Edits to an antibody Fv against a DUF6455 domain-containing protein

The binder covered a mostly helical surface of a DUF6455 domain-containing protein from Rhodobacterales. Exposed nonpolar side chains lay among several aspartates, and the adjoining loops presented proline, tyrosine and arginine. All structures and outcomes here were model predictions, so experiments might show different effects on binding.

Target sequence: MPDTAVLKHHVDLLDRTATRLGVDLQDAAISGQFAFDDIADAVLRCTQCPQPEACESWLATAPSAPEQAPHYCRNHDLLTALQGAAE

Starting Fv: VH: QVQLQQSGPRLVRPSQTLSLTCAISGDSISTDFSILSWIRQSPSRGLEWLGRTLYYFRWVNDYAVSVKSRITVNPDTSRNQFTLQLNSVTPEDTALYYCARDSFLDGGHQLVPGYWGQGTLVTVSS VL: QSALTQPASVSGSPGQSITISCTGTSSDIGGYFYASWYQQHPDKAPKVLLYEDSKRPSGVSSRFSGSKSGNTASLTISGLQAEDQADYHCSSVAINNEYVFGGGTKLTVL

Folding the sequences together gives this model.
Amino acid sequence: MPDTAVLKHHVDLLDRTATRLGVDLQDAAISGQFAFDDIADAVLRCTQCPQPEACESWLATAPSAPEQAPHYCRNHDLLTALQGAAE
Amino acid sequence: QVQLQQSGPRLVRPSQTLSLTCAISGDSISTDFSILSWIRQSPSRGLEWLGRTLYYFRWVNDYAVSVKSRITVNPDTSRNQFTLQLNSVTPEDTALYYCARDSFLDGGHQLVPGYWGQGTLVTVSS
Amino acid sequence: QSALTQPASVSGSPGQSITISCTGTSSDIGGYFYASWYQQHPDKAPKVLLYEDSKRPSGVSSRFSGSKSGNTASLTISGLQAEDQADYHCSSVAINNEYVFGGGTKLTVL
């Protein structure tokens, strides 16, 4: 699989995870809540996660509020911070 | 076949800037999600990652905390190359410097420095 | 100090199996991080030997295997051969996206 396909897959996982948690990453970057370069770092961090199947399975379940990112998520702290800022 | 060829001076005086170039053949660095790293090796510290540049929407840099104040990594897409600049060097910067292209091997999920240059021994001395 | 701890050296005889350990923390090589291993012969660049804890790139012998338990990754080389004499490095990508390396293990085949 080409490197771009792997990276695009993780962009999708990260975006779906953020959206489920009530965070729009592109809107947060555009509004100045964090730098756009932090999105690139978050995608890179996601590619190093050994549990993408667990992430897919979690995303397939029904959301329940309140939620936090799964404990295995390498972006847990980032997403938690962005959830707090969005309130 | 992806190959990385390094060039640059092998002797640098203290307080000057160390500059190295890495030319890539067999693949283009102008494609989306190109990820290019510099790694050095010394007897006292072993292998030490210095930083990377990566293309995502634009070129983004990520540097090791230990060198962040002194390092710049620049892509040159027209020459299919990228460079390392390390400012204000001291003898502790004496090391074998490698460039690397990061890749996802065999369709895996872990990004690793999969392709390495031949190494350039840089000595920092008066 | 290297972020990941490896023994400085290990030795074995042809045909034996040896294991090299690599220990870090939950923030760099633990259960939520991948480990990778590199083989480095003298005067050569490192070469990826294992990635994703235990996967082998194309062209790497099945004599090389890997595992991870807790914060310790292990490289096992079975059926030792003379050409296995080299330095072996473990690595991970820590939570801050830095590649972190062990100090390296020199394998001597006696």

Numbering ran sequentially along each chain. Binder residues carry a heavy-chain or light-chain label, and the rest belong to the target. Each candidate was made from the baseline, the best design at that point.

Heavy-chain R52M was computed to be favorable and became the baseline. The CDR-H2 arginine had rested against Leu44, which methionine only grazed, while heavy-chain Phe104 and His109 gained contacts with His10. Removing a charge beside a nonpolar residue may have helped CDR-H3 settle.

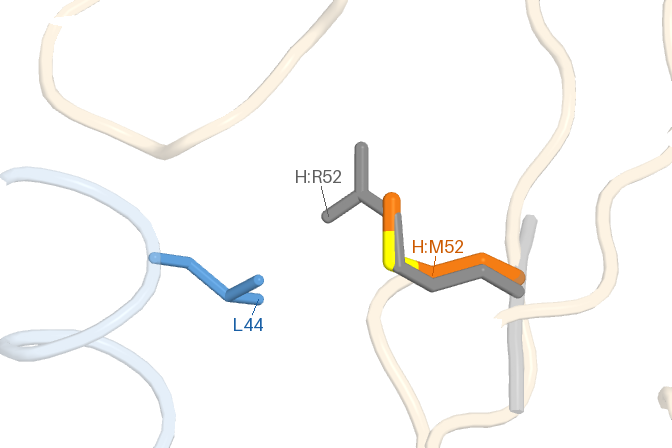
Heavy-chain R52M beside Leu44, with the old side chain gray, the new one orange and target residues blue. Here and below, any dashes link polar atoms that lie close in one sampled model; the text follows the consensus of the predictions, so the two can differ.

Heavy-chain L111R was strongly disfavored by the calculation. This CDR-H3 position kept its backbone hydrogen bond to Gln48 but lost the one to the backbone of Thr47. The long, charged side chain probably disturbed the close approach of the two main chains.

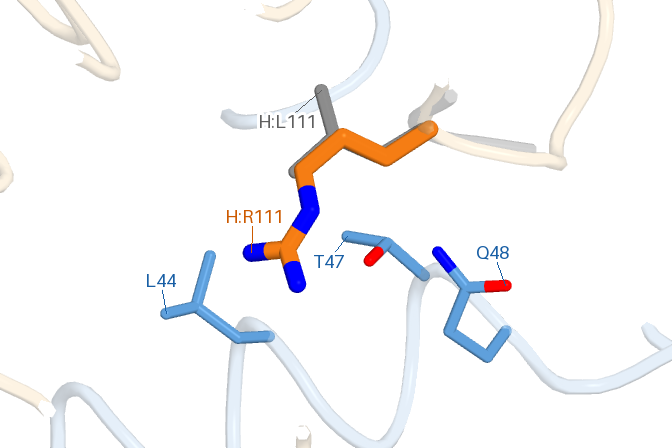
Heavy-chain L111R with Leu44, Thr47 and Gln48.

The calculation strongly disfavored heavy-chain H109N. The CDR-H3 histidine had bonded to His10 through its backbone, and the variant could not be placed reliably on the target. Asparagine offers the same backbone, so its smaller, polar side chain may have filled the site poorly.

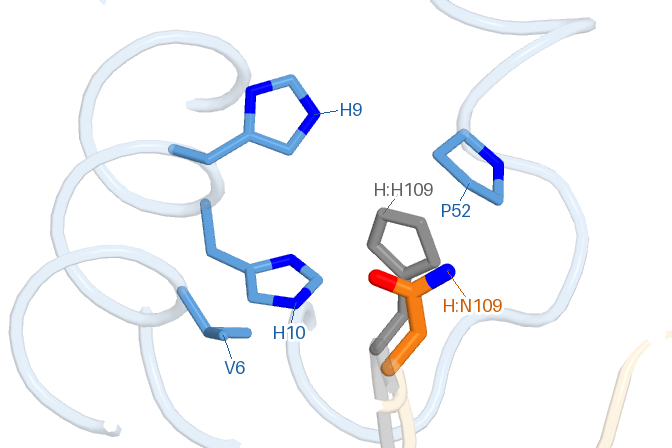
Heavy-chain H109N with Val6, His9, His10 and Pro52.

Heavy-chain Y56W/S103N with light-chain N97I was computed to be very unfavorable. In the baseline, heavy-chain Tyr56 lay against Leu7, Val11 and Ala40, heavy-chain Ser103 hydrogen-bonded to Asp3, and light-chain Asn97 bonded to the Asp41 backbone. No dependable binding geometry emerged. Tryptophan may have crowded the helices, and an isoleucine side chain cannot hydrogen-bond, but no edit could be singled out.

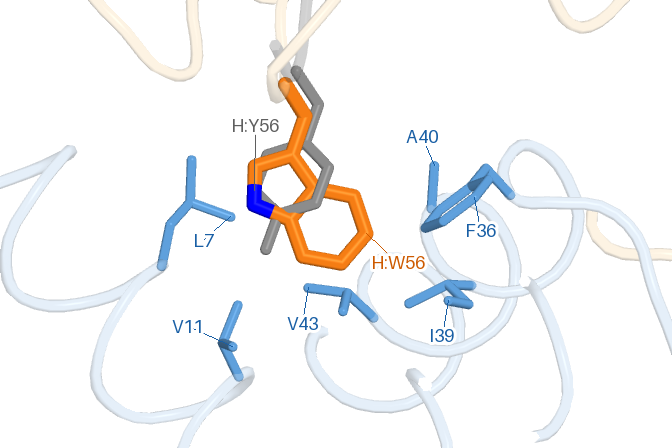
Heavy-chain Y56W with Leu7, Val11, Phe36, Ile39, Ala40 and Val43.

For heavy-chain D102P, the computed effect was very unfavorable. The CDR-H3 aspartate had only brushed Asp3, too little contact to explain why the variant's placement became uncertain. Proline restricts the backbone and removes an amide hydrogen, which could have distorted the loop.

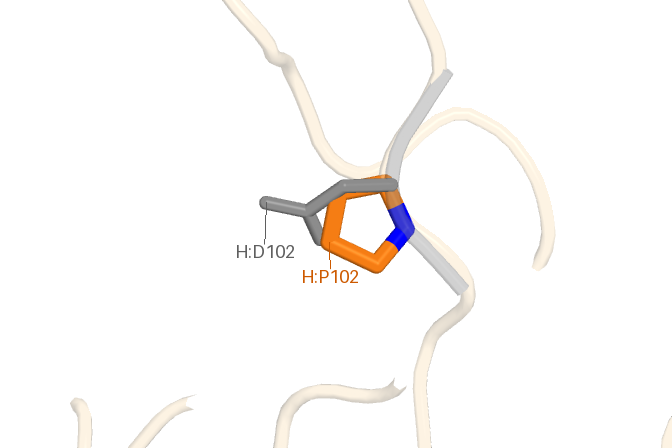
Heavy-chain D102P overlaid on the baseline pose.

Light-chain G31D was favored by the calculation and carried forward. Both residues sat at the CDR-L1 rim, just reaching Pro50 and Gln51, and light-chain Phe33 lost its packing against Arg74. These contacts did not explain the gain, though replacing a flexible glycine might have steadied the loop.

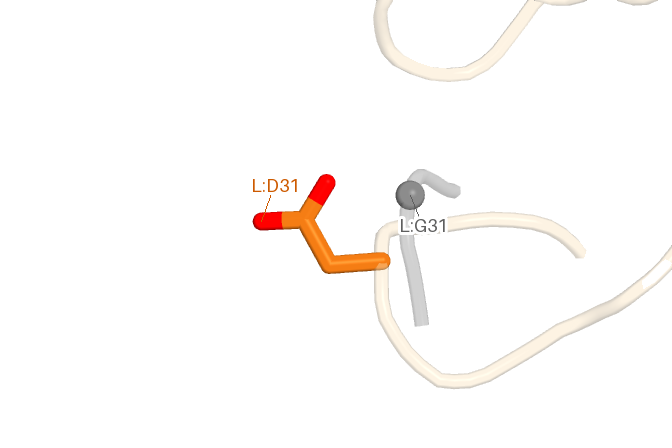
Close-up of light-chain G31D.

Heavy-chain S103Q with light-chain Y34F/I95D was computed to be neutral, and the baseline stayed. The heavy-chain glutamine lost serine's bond to Asp3. Light-chain Phe34 still covered Gln48, Cys49 and Pro50 but lacked the hydroxyl that had bonded to the Cys49 backbone, while light-chain Asp95 replaced packing against Arg74 with a salt bridge. Gains and losses may have cancelled.

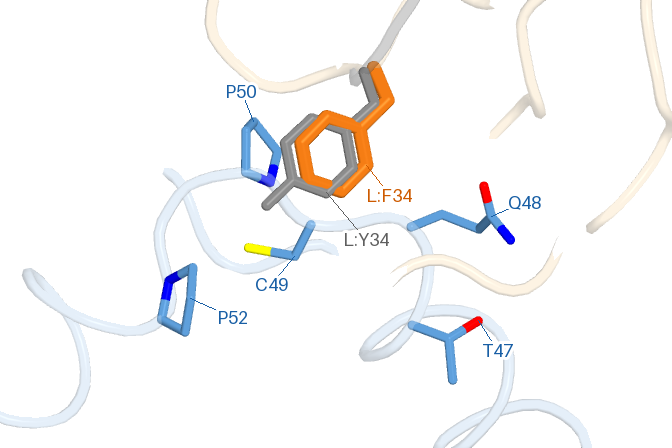
Light-chain Y34F with Thr47, Gln48, Cys49, Pro50 and Pro52.

Heavy-chain D32E made no clear computed difference and was not kept. The CDR-H1 aspartate had no lasting target contact, and the longer glutamate, with the same charge, only skimmed Leu7.

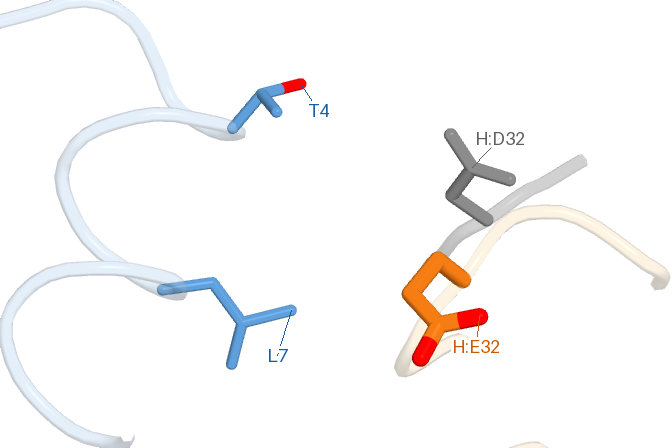
Heavy-chain D32E near Thr4 and Leu7.

Heavy-chain R58F/F104N/G108R was heavily disfavored by the calculation. Heavy-chain Arg58 had formed a salt bridge with Asp37, heavy-chain Phe104 had nestled among Asp3, Val6, Leu7, His10 and Thr47, and heavy-chain Gly108 had grazed Val6. The variant had no trustworthy pose. Loss of the central aromatic ring was a plausible cause, but it could not be separated from the lost ion pair or the added bulk.

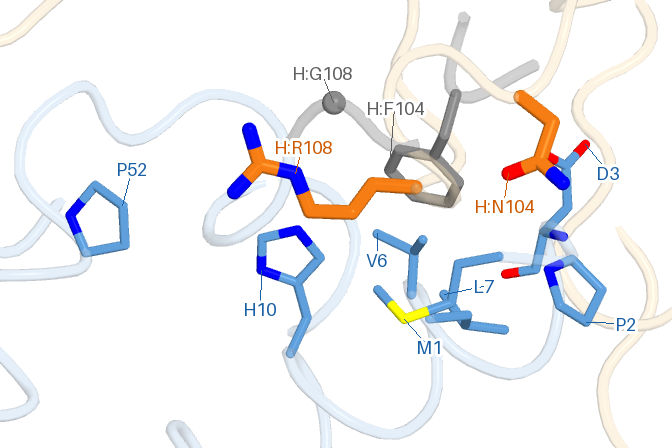
Heavy-chain F104N/G108R overlaid on the baseline pose, near Asp3, Val6, Leu7 and His10.

The calculation was indifferent to heavy-chain F33H, which was set aside. Contact from this CDR-H1 ring shifted from Leu7 to Thr4, while heavy-chain Tyr56 reached Ile39 and light-chain Tyr99 bonded to Gln48. The new contacts may have offset the lost nonpolar one.

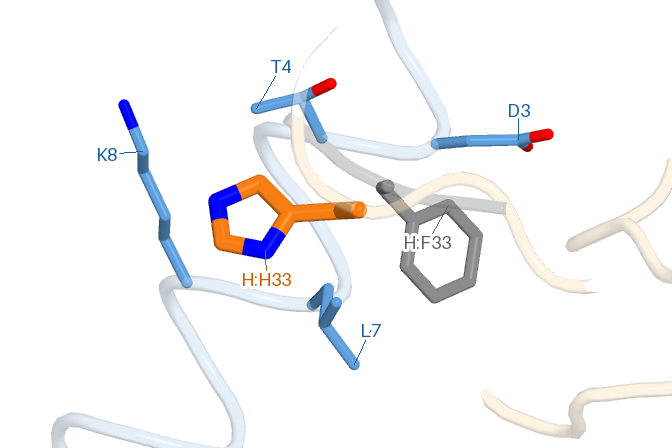
Heavy-chain F33H with Asp3, Thr4, Leu7 and Lys8.

Heavy-chain L54M/F104Y with light-chain I95T was computed to be highly unfavorable. Heavy-chain Met54 extended its contacts from Ala40 to Asp41 and Leu44. However, heavy-chain Tyr104 lost packing against His10 and Thr47 and the backbone bond to Asp3, and light-chain Thr95 drew away from Arg45 and Arg74. The added hydroxyl may have fitted poorly in the phenylalanine's site, although that edit was not tested alone.

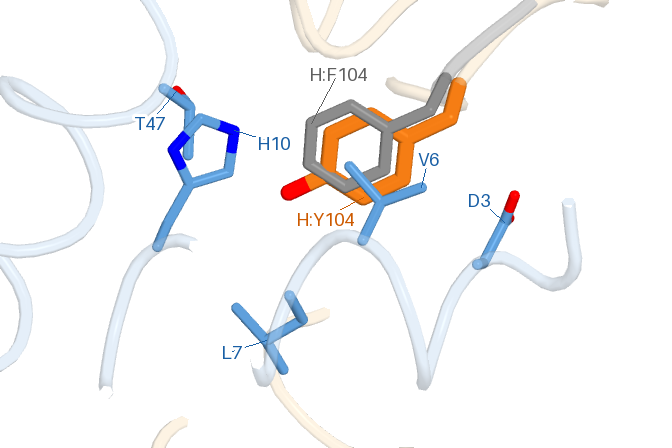
Heavy-chain F104Y with Asp3, Val6, Leu7, His10 and Thr47.

Heavy-chain I35V was neutral in the calculation, leaving the baseline in place. Both CDR-H1 side chains made only glancing contact with Leu44, so the extra carbon of isoleucine seemed to contribute little.

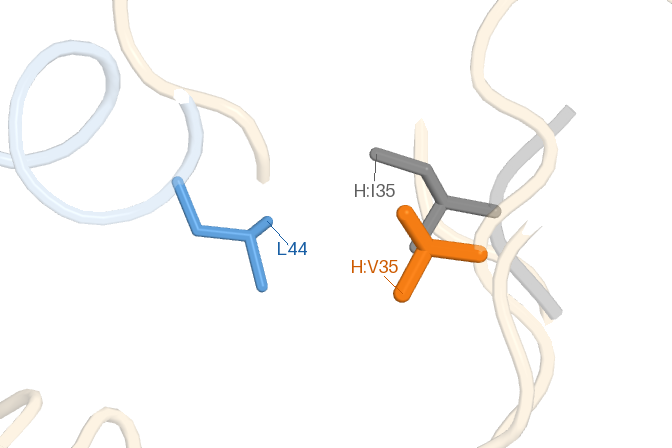
Heavy-chain I35V beside Leu44.

Heavy-chain I35V/H109L with light-chain F33G was computed to be favorable, and all three edits entered the baseline. Heavy-chain Leu109 kept histidine's backbone bond to His10 and its contact with Pro52. Heavy-chain Val35 no longer touched the target consistently, and light-chain Gly33 stayed as marginal to Gln48, Pro50 and Arg74 as phenylalanine had been. The contacts offered no clear explanation. Leucine may have suited Pro52 better than a polar side chain, consistent with the asparagine result, but the gain belonged to the combination.

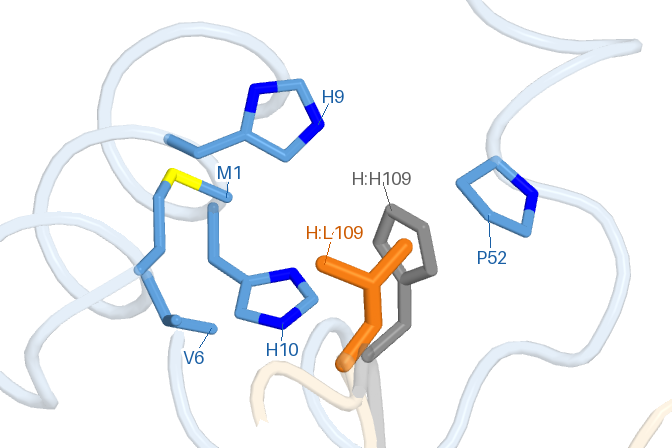
Heavy-chain H109L with Met1, Val6, His9, His10 and Pro52.

Heavy-chain R58K left the computed outcome about the same and was not adopted. Lysine preserved the positive charge in CDR-H2 and the salt bridge to Asp37.

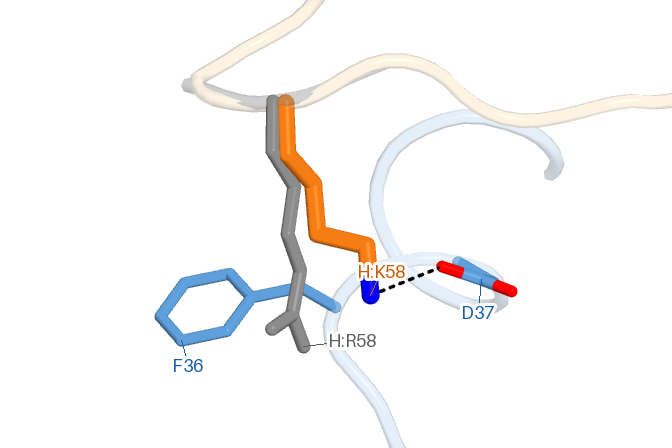
Heavy-chain R58K with Phe36 and Asp37.

Heavy-chain L54I/R58Y with light-chain Y32F was neither favored nor disfavored, so the baseline held. Heavy-chain Tyr58 traded the Asp37 salt bridge for packing against Phe36, suggesting that the charge was replaceable. Heavy-chain Ile54 remained peripheral, and light-chain Phe32 kept both the Tyr72 contact and the backbone bond to Arg74, neither of which needed a hydroxyl.

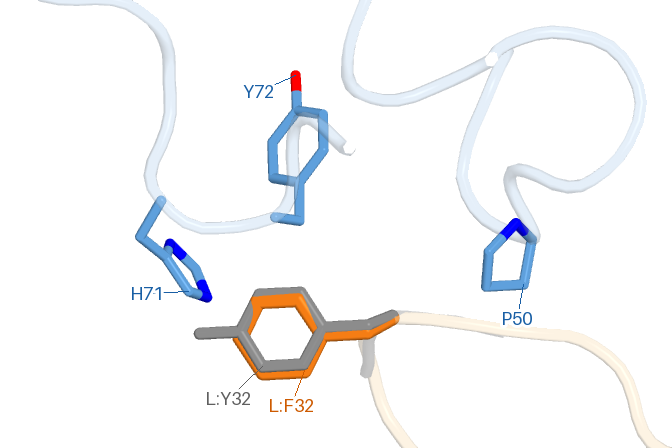
Light-chain Y32F with Pro50, His71 and Tyr72.

Light-chain V93D was strongly disfavored by the calculation. The CDR-L3 valine had leaned on Gln48 while its backbone bonded to Arg74, and the variant could not be positioned with confidence. Despite the nearby arginine, burying a carboxylate here probably cost more than any ion pair could repay.

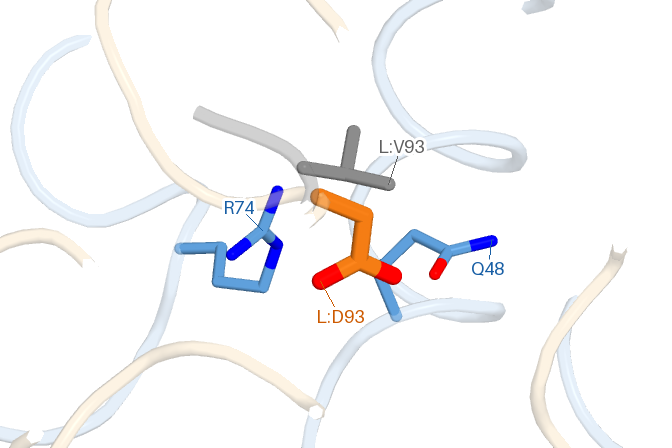
Light-chain V93D overlaid on the baseline pose, with Gln48 and Arg74.

Light-chain G33I was computed to be neutral and was not retained. Isoleucine only brushed Pro50 and Arg74. Light-chain Tyr32 gained contact with His71, while light-chain Asp31 and Ile95 lost backbone bonds to Gln51 and Arg45, respectively. The added bulk appeared to rearrange the rim without improving it.

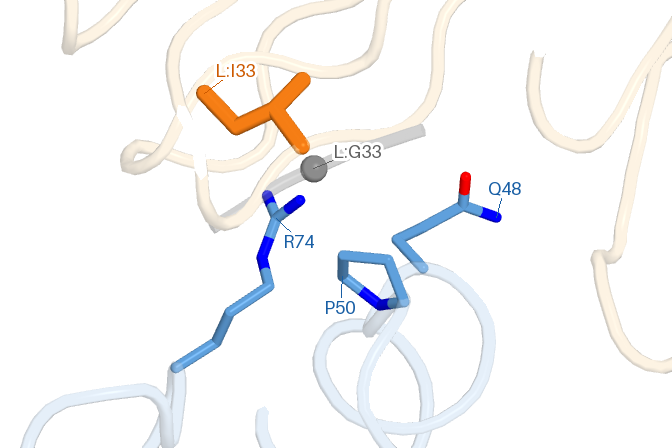
Light-chain G33I with Gln48, Pro50 and Arg74.

The best design overall carried heavy-chain I35V/R52M/H109L and light-chain G31D/F33G. The calculation strongly favored it over the start, and its interface was predicted with confidence.

Final Fv: VH: QVQLQQSGPRLVRPSQTLSLTCAISGDSISTDFSVLSWIRQSPSRGLEWLGMTLYYFRWVNDYAVSVKSRITVNPDTSRNQFTLQLNSVTPEDTALYYCARDSFLDGGLQLVPGYWGQGTLVTVSS VL: QSALTQPASVSGSPGQSITISCTGTSSDIGDYGYASWYQQHPDKAPKVLLYEDSKRPSGVSSRFSGSKSGNTASLTISGLQAEDQADYHCSSVAINNEYVFGGGTKLTVL

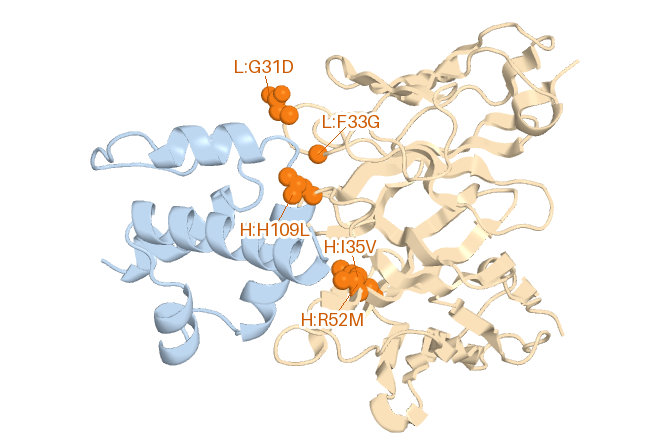
The final complex, with the target pale blue, the binder pale orange and side chains that differ from the start as orange spheres.

Taken together, the predictions favored a CDR-H3 with nonpolar side chains at its main contacts: heavy-chain Phe104 against Val6, His10 and Thr47, heavy-chain Leu109 beside Pro52, and heavy-chain Leu111 with its backbone bonded to Thr47 and Gln48. Near Leu44, they preferred methionine to arginine at heavy-chain position 52. On the target's loops, the favored design used aromatic rings at light-chain positions 32 and 34, a small nonpolar residue at light-chain position 93, and backbone hydrogen bonds to Arg74. Aspartate was preferred to glycine at light-chain position 31.

The edges were more permissive, with heavy-chain position 58 accepting either a positive charge for Asp37 or, in combination with other edits, a tyrosine for Phe36. The predictions argued against arginine at heavy-chain position 111, aspartate at light-chain position 93, asparagine at heavy-chain position 109 and proline at heavy-chain position 102. Replacing heavy-chain Phe104 also looked risky, though it was tried only alongside other edits.